Engineer: The site on this DUF305 domain-containing protein from Mycobacteriales is largely helical, with charged and polar side chains mixed among nonpolar ones. A binder has to cover it while compensating the polar groups for the water they lose.

The target sequence is: MTFLQMMYPHHDQAVEMAELVPTRSQDQQVIDLAAGIKAAQQPEMTQIQSLLASAGKPDPADGTMNHDMPGMMSPEQMSSLGAMSGPEFDKMWLQMMIDHHRGAVEMAQTEIASGTNPQAKQMAETIVATQQQEIAQMETLLGQK

The starting antibody Fv is: VH: QVQLQESGPGLVKPSETLSLTCTVSGFSLHQLDVHWVRQAPGKGLEWLGVINPNGRTKYNTPFTSRLTISVDTSKNQFSLKLSSVTAADTAVYYCARLMPSSDDHWGQGTLVTVSS VL: EIVLTQSPDFQSVTPKEKVTITCRASQSVHYDLHWYQQKPDQSPKLLIKHASVSVSGIPSRFSGSGSGTDFTLTINSLEAEDAATYYCQQSKSLQWTFGQGTKLEIK

Predicted structure:
Amino acid sequence: MTFLQMMYPHHDQAVEMAELVPTRSQDQQVIDLAAGIKAAQQPEMTQIQSLLASAGKPDPADGTMNHDMPGMMSPEQMSSLGAMSGPEFDKMWLQMMIDHHRGAVEMAQTEIASGTNPQAKQMAETIVATQQQEIAQMETLLGQK
Amino acid sequence: QVQLQESGPGLVKPSETLSLTCTVSGFSLHQLDVHWVRQAPGKGLEWLGVINPNGRTKYNTPFTSRLTISVDTSKNQFSLKLSSVTAADTAVYYCARLMPSSDDHWGQGTLVTVSS
Amino acid sequence: EIVLTQSPDFQSVTPKEKVTITCRASQSVHYDLHWYQQKPDQSPKLLIKHASVSVSGIPSRFSGSGSGTDFTLTINSLEAEDAATYYCQQSKSLQWTFGQGTKLEIK
Repeated sequence: MTFLQMMYPHHDQAVEMAELVPTRSQDQQVIDLAAGIKAAQQPEMTQIQSLLASAGKPDPADGTMNHDMPGMMSPEQMSSLGAMSGPEFDKMWLQMMIDHHRGAVEMAQTEIASGTNPQAKQMAETIVATQQQEIAQMETLLGQK
Repeated sequence: QVQLQESGPGLVKPSETLSLTCTVSGFSLHQLDVHWVRQAPGKGLEWLGVINPNGRTKYNTPFTSRLTISVDTSKNQFSLKLSSVTAADTAVYYCARLMPSSDDHWGQGTLVTVSS
Repeated sequence: EIVLTQSPDFQSVTPKEKVTITCRASQSVHYDLHWYQQKPDQSPKLLIKHASVSVSGIPSRFSGSGSGTDFTLTINSLEAEDAATYYCQQSKSLQWTFGQGTKLEIK
């Protein structure tokens, strides 16, 4: 339950970061990667909402974000990223998204190890697999910079 | 609280330039992508374009030769200019901050009528 | 350009009914499809983002589904205040587009 409540705002920020890309980047590989990250995380956000509703919990979209989660960007970091463009944006975005993904993997690994909800654990397994793949892609792009 | 307000002349003569200002408050810089959308009377919503705080724009294809969107970050103002207007450009014009990860914010809209 | 086609253009509905509105994209937009409500003489308001993600402050009777090219907005127990025009909008392309709109009126 706590995992789902934390992972929703964590995913929401990843989508927010990805949505900065089309108006700030001119690197098609970064643009395509950001679109892929959104495409992977949005169905998971919908699933989180459904699982929480089935457990009688409030819609996480109505909650306040907890900035203590691993890999989350502060409001100041998001503002700084949003003010950047071009190759400097691409490098910073890749670094921040890698850190963000590592935080998600950390939370998901905790859920796999000690969680009790089978559907939440299955989602956590998917998150680890998908986001580790995305980290490798981002590290490759960052190394080309 | 994010707020947007459109302002400008409500009447513009054919062949002249329509000029509007959007004044914004409550934005952080990373959330200052501003969209312009219009709606002809009795018709649907039509996206015109977007600008980021660094001045990068994208315009809806039919408008690329007539439309200029600009930003003055020191005044928290965005501007729209549409040249060579005709009666077909009569519409309510909205500026909006449209972010999928947070609430959308729209101005109240301003009617611009193109008439002699 | 990605064209969005809504169906129906107009529907007269009774309170408490379940209402569905569809949006079909001319090419895949994955999950980058959003729904807006516009009441007469008001600005549009976002109802559903990314096909199916709820928006803070929007009643739970509104839900969205679909991906790719076929999307549905559902109102699961219509209220009189839901009389409005509804638009889908895609953000997959940087050139955004809206559907033509669906007007709901109360019987």

Analyst: All structures and binding outcomes here are computed, and none is measured. Numbering runs sequentially along each chain and follows no antibody scheme.

Engineer: Does heavy-chain R56F reduce how well the binder holds onto the target?

Analyst: No, the predicted hold becomes firmer. The arginine in CDR-H2 only grazes target T23, R24 and S25, whereas phenylalanine rests against T23. The gain may come from that packing, or from removing a positive charge beside target R24. Elsewhere, heavy-chain L29 picks up target S79, and heavy-chain N54 loses a hydrogen bond to target S85. This design becomes the running best.

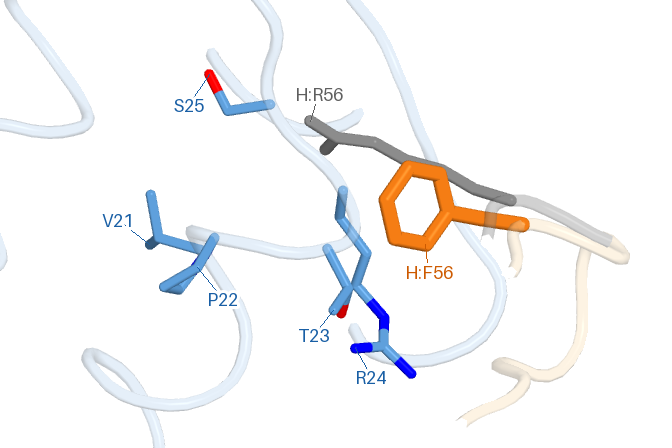
Heavy-chain R56F near target T23, R24 and S25, with the old side chain gray, the new one orange and target residues blue. Each close-up shows one of several predicted models, with close polar atoms joined by dashes; some don't hold up in repeat predictions, and the text doesn't count them.

Engineer: Does heavy-chain P100H cost us anything in binding?

Analyst: No cost is predicted. The CDR-H3 proline lies against target E19, which histidine hardly reaches. Neighbouring heavy-chain M99 settles onto target E19 and L20, perhaps making up the difference. The running best keeps proline.

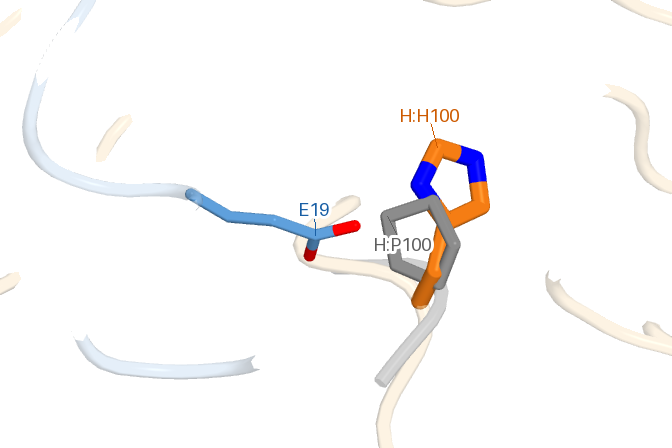
Heavy-chain P100H beside target E19.

Engineer: Tell me whether the heavy-chain N54L design gains or loses affinity.

Analyst: It loses predicted affinity. This CDR-H2 asparagine hydrogen-bonds to the backbone of target A83 and M84, where a helix gives way to a loop. Leucine packs against target M84 and S85 but cannot satisfy backbone polar groups, which probably explains the loss. Asparagine stays.

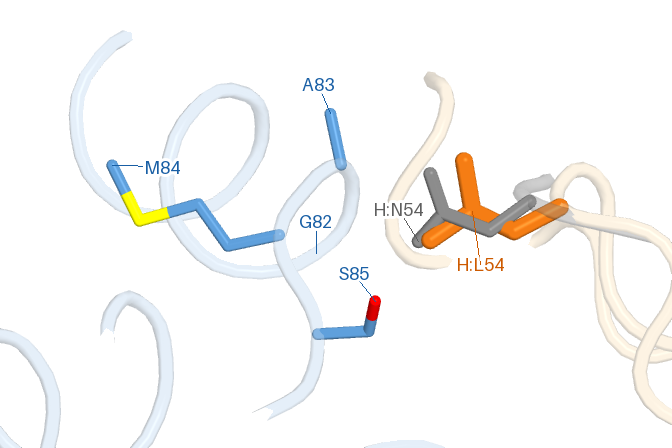
Heavy-chain N54L with target A83, M84 and S85.

Engineer: Does heavy-chain L29V loosen the hold on the target?

Analyst: No, the modelled hold is about the same. The CDR-H1 leucine touches target S79 and hydrogen-bonds to it through its backbone, while the shorter valine barely reaches it. That contact seems dispensable, and the running best is unchanged.

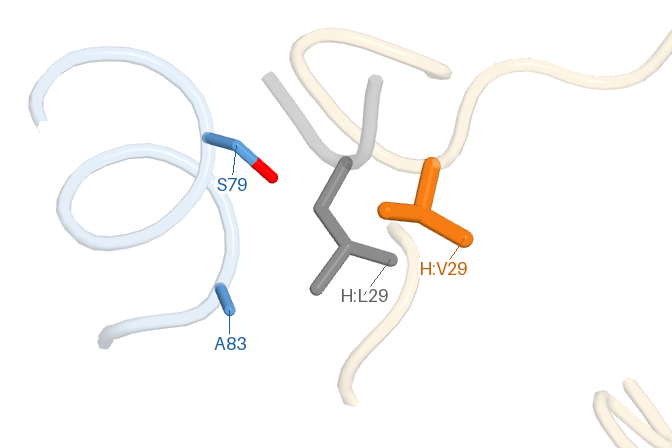
Heavy-chain L29V near target S79 and A83.

Engineer: Is there a binding cost to heavy-chain D33S?

Analyst: Yes, the predicted loss is large. The CDR-H1 aspartate hydrogen-bonds to target T23 and forms a salt bridge with target R24. Serine is shorter and uncharged, so losing that pairing is a likely cause, though the design cannot be placed reliably on the target and its contacts are unknown. Aspartate stays.

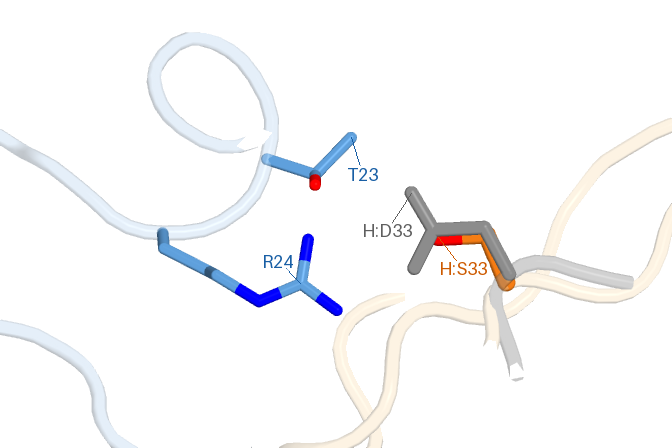
Heavy-chain D33S laid onto the earlier design's pose, with target T23 and R24.

Engineer: Tell me whether light-chain S54T gains or loses affinity.

Analyst: Neither; computed affinity is essentially unchanged. The CDR-L2 serine hydrogen-bonds to target D59. Threonine retains a hydroxyl and that bond, and adds bonds to target Q49 without evident benefit. The running best keeps serine.

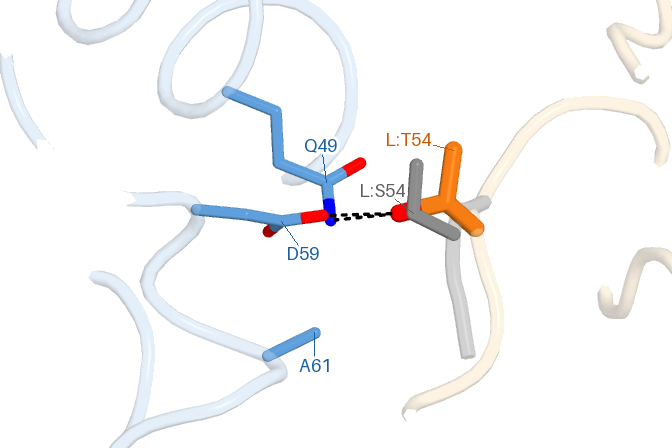
Light-chain S54T with target Q49, D59 and A61.

Engineer: Does light-chain Y31D weaken the binder's hold?

Analyst: Yes, the predicted hold is reduced. The CDR-L1 tyrosine lies against target P43, and aromatic rings generally pair well with proline. Aspartate only brushes target Q42 and P43. Heavy-chain contacts shift too, including the loss of a hydrogen bond from heavy-chain H30 to target E16, so the cause may not be purely local. The mutation is dropped.

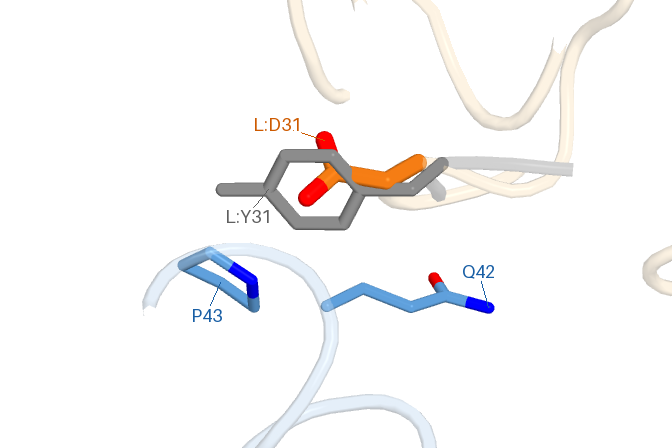
Light-chain Y31D beside target Q42 and P43.

Engineer: Does light-chain Y31F cost us any binding?

Analyst: Yes, binding is predicted to fall. Phenylalanine still packs against target P43 and also meets Q42, so lost ring packing cannot explain both mutations. Both remove the tyrosine hydroxyl and show the same heavy-chain shifts. The hydroxyl may matter, but it shows no hydrogen bond to the target, so the contacts leave the reason open. Tyrosine stays.

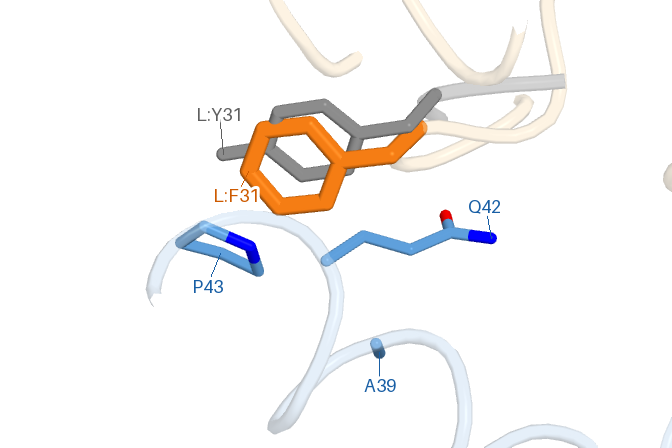
Light-chain Y31F with target A39, Q42 and P43.

Engineer: Does affinity rise or fall with heavy-chain D104S?

Analyst: Neither; predicted affinity stays about level. This CDR-H3 position makes no lasting target contact with either side chain, which may be why its charge matters little. The mutation is not carried forward.

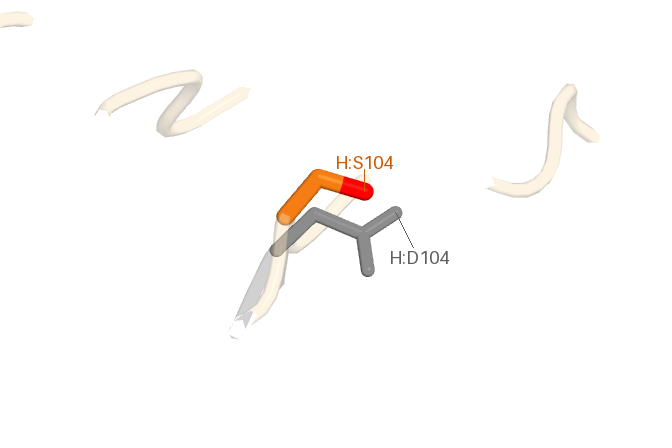
Heavy-chain D104S, with no target residue close enough to draw.

Engineer: Does light-chain V53L reduce the hold on the target?

Analyst: No, the modelled hold becomes firmer. Valine in CDR-L2 only skims target Y8, T46 and Q49. Leucine reaches one carbon further and packs against target M45 and T46, plausibly burying more nonpolar surface on that helix. Although heavy-chain L29 lets go of target S79, this design becomes the running best, with heavy-chain R56F retained.

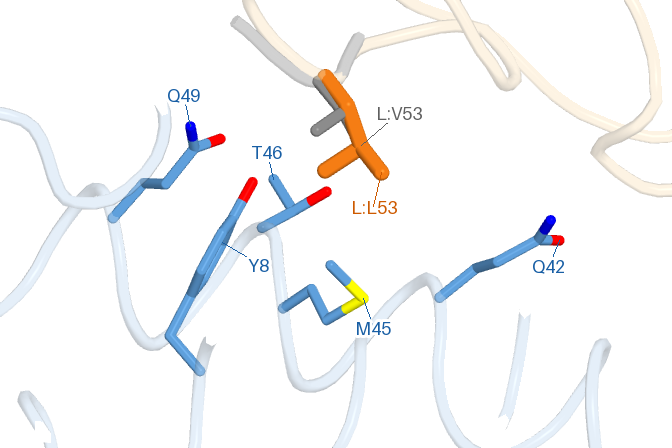
Light-chain V53L among target Y8, M45, T46 and Q49.

Engineer: Does light-chain L53Y cost us anything?

Analyst: Yes, predicted binding drops. Tyrosine keeps the contact with target M45 and hydrogen-bonds to the backbone of target Q42, but gives up target T46. Light-chain H50 also loses its contacts with target Q42, and light-chain S54 its bond to target Q49. The ring may be too bulky for a space that valine underfills. Leucine stays.

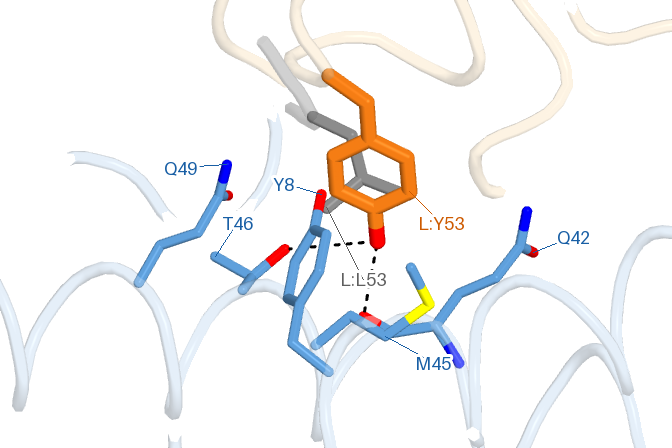
Light-chain L53Y among target Q42, M45, T46 and Q49.

Engineer: Tell me whether heavy-chain H30L gains or loses affinity.

Analyst: Neither; expected affinity is about the same. In the running best, this CDR-H1 histidine sits loosely by target S79, G82 and A83. Leucine packs against A83 and makes a backbone-to-backbone hydrogen bond with it, yet the closer contact brings no clear advantage. Histidine stays.

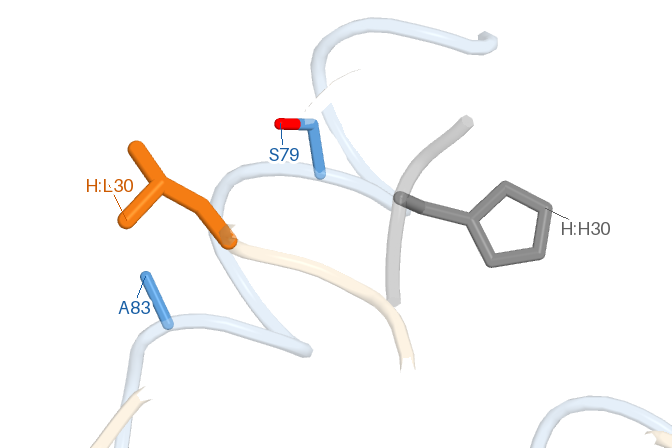
Heavy-chain H30L near target S79 and A83, with the old binder laid onto the new pose.

Engineer: Does heavy-chain H30N loosen the hold?

Analyst: No, the predicted hold is unaffected. Asparagine also rests against target A83, which histidine only grazes. Three quite different side chains fare alike, suggesting a tolerant position. The running best is unchanged.

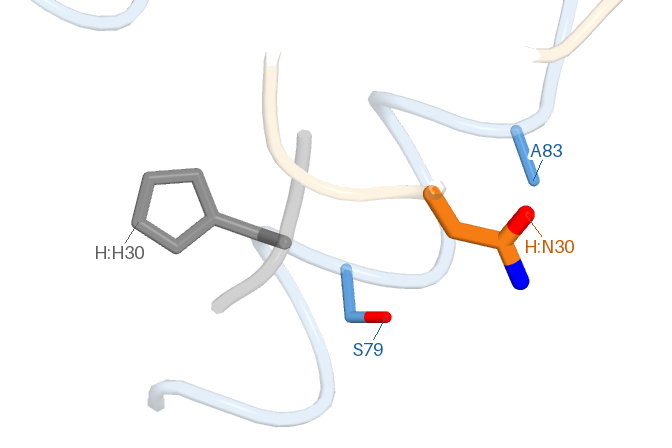
Heavy-chain H30N near target S79 and A83, with the old binder laid onto the new pose.

Engineer: Is any binding lost with heavy-chain M99R?

Analyst: No, computed binding holds. The CDR-H3 methionine makes only glancing contact with target E19, while arginine forms a salt bridge with target E16. The cost of stripping water from both charges may cancel their attraction. Methionine stays.

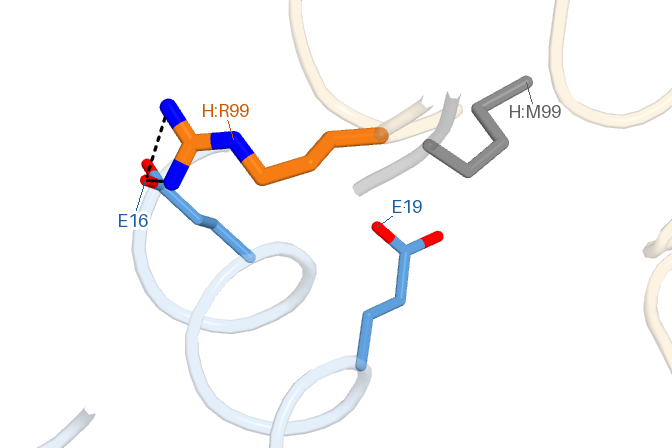
Heavy-chain M99R with target E16 and E19.

Engineer: Tell me whether the light-chain H30V design gains or loses affinity.

Analyst: It gains predicted affinity. The CDR-L1 histidine has no lasting target contact, and valine merely brushes target A39, so direct contact explains little. The effect may be indirect: light-chain H50 now packs against target V15 and trades its earlier contacts with target Q42 for a hydrogen bond from its own backbone, while light-chain S52 gains a bond to that same glutamine. The mutation joins the running best.

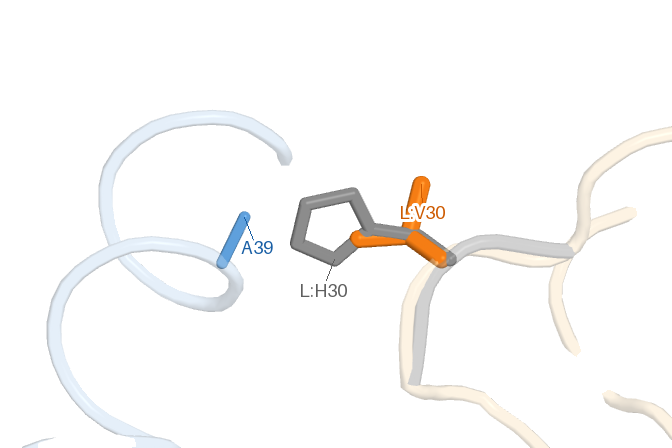
Light-chain H30V beside target A39.

Engineer: Does heavy-chain N52D reduce how well the binder holds on?

Analyst: No, the modelled hold is much the same. The CDR-H2 asparagine hydrogen-bonds to the backbone of target T23. Aspartate bonds to and packs against that threonine, but heavy-chain D33 loses its own bond there, and heavy-chain N54 loses one to the target A83 backbone. It looks like an even trade, and asparagine stays.

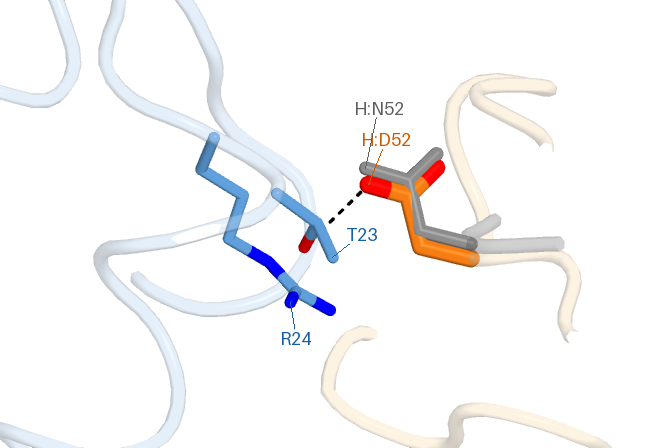
Heavy-chain N52D with target T23 and R24.

Engineer: Does light-chain S54L cost us anything in binding?

Analyst: Yes, binding is predicted to weaken. In the running best, serine hydrogen-bonds to target Q49 and D59. Leucine makes neither bond and scarcely reaches target A61. Since threonine is tolerated here, this polar patch seems to favor a hydroxyl. Serine stays.

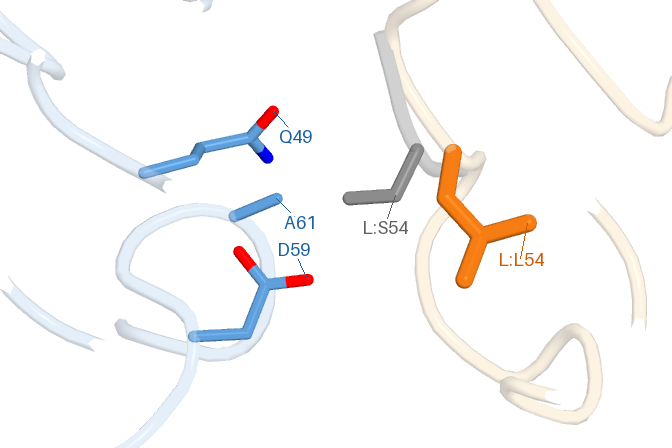
Light-chain S54L with target Q49, D59 and A61.

Engineer: Which design is best overall?

Analyst: The one combining heavy-chain R56F with light-chain V53L and H30V. It is predicted to bind far better than the start, and its interface is modelled with confidence.

Its sequence is: VH: QVQLQESGPGLVKPSETLSLTCTVSGFSLHQLDVHWVRQAPGKGLEWLGVINPNGFTKYNTPFTSRLTISVDTSKNQFSLKLSSVTAADTAVYYCARLMPSSDDHWGQGTLVTVSS VL: EIVLTQSPDFQSVTPKEKVTITCRASQSVVYDLHWYQQKPDQSPKLLIKHASLSVSGIPSRFSGSGSGTDFTLTINSLEAEDAATYYCQQSKSLQWTFGQGTKLEIK

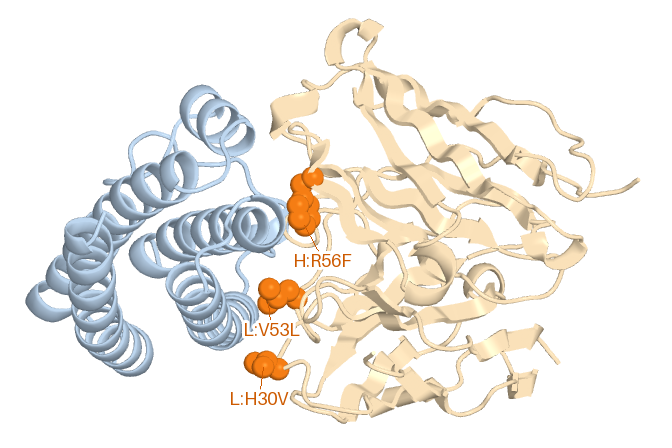
The whole final complex, with the target pale blue, the binder pale orange and side chains that differ from the start as orange spheres.

Engineer: What does this target want from a binder?

Analyst: On the heavy chain, the predictions favor an aspartate at 33 facing target R24, the position where a mutation costs most. They also favor a hydrogen-bonding asparagine at 54 for the target backbone at A83 and M84, and phenylalanine over arginine at 56, against target T23.

On the light chain, they favor tyrosine at 31 against target Q42 and P43, a medium-sized nonpolar side chain at 53 against target M45 and T46, and a small hydroxyl-bearing one at 54 for target Q49 and D59. Valine is preferred to histidine at 30, for less clear reasons. Light-chain D32 pairs with target K38 and light-chain H50 with target E19, though no mutation tests either.

The predictions argue against replacing the hydrogen-bonding residue at 54 in either chain with leucine, putting tyrosine at light-chain 53, or treating phenylalanine as equivalent to tyrosine at light-chain 31. Added contacts at heavy-chain 30 and 99 bring no clear predicted gain, so they matter less than preserving the polar partners and fitting the nonpolar side chains around them.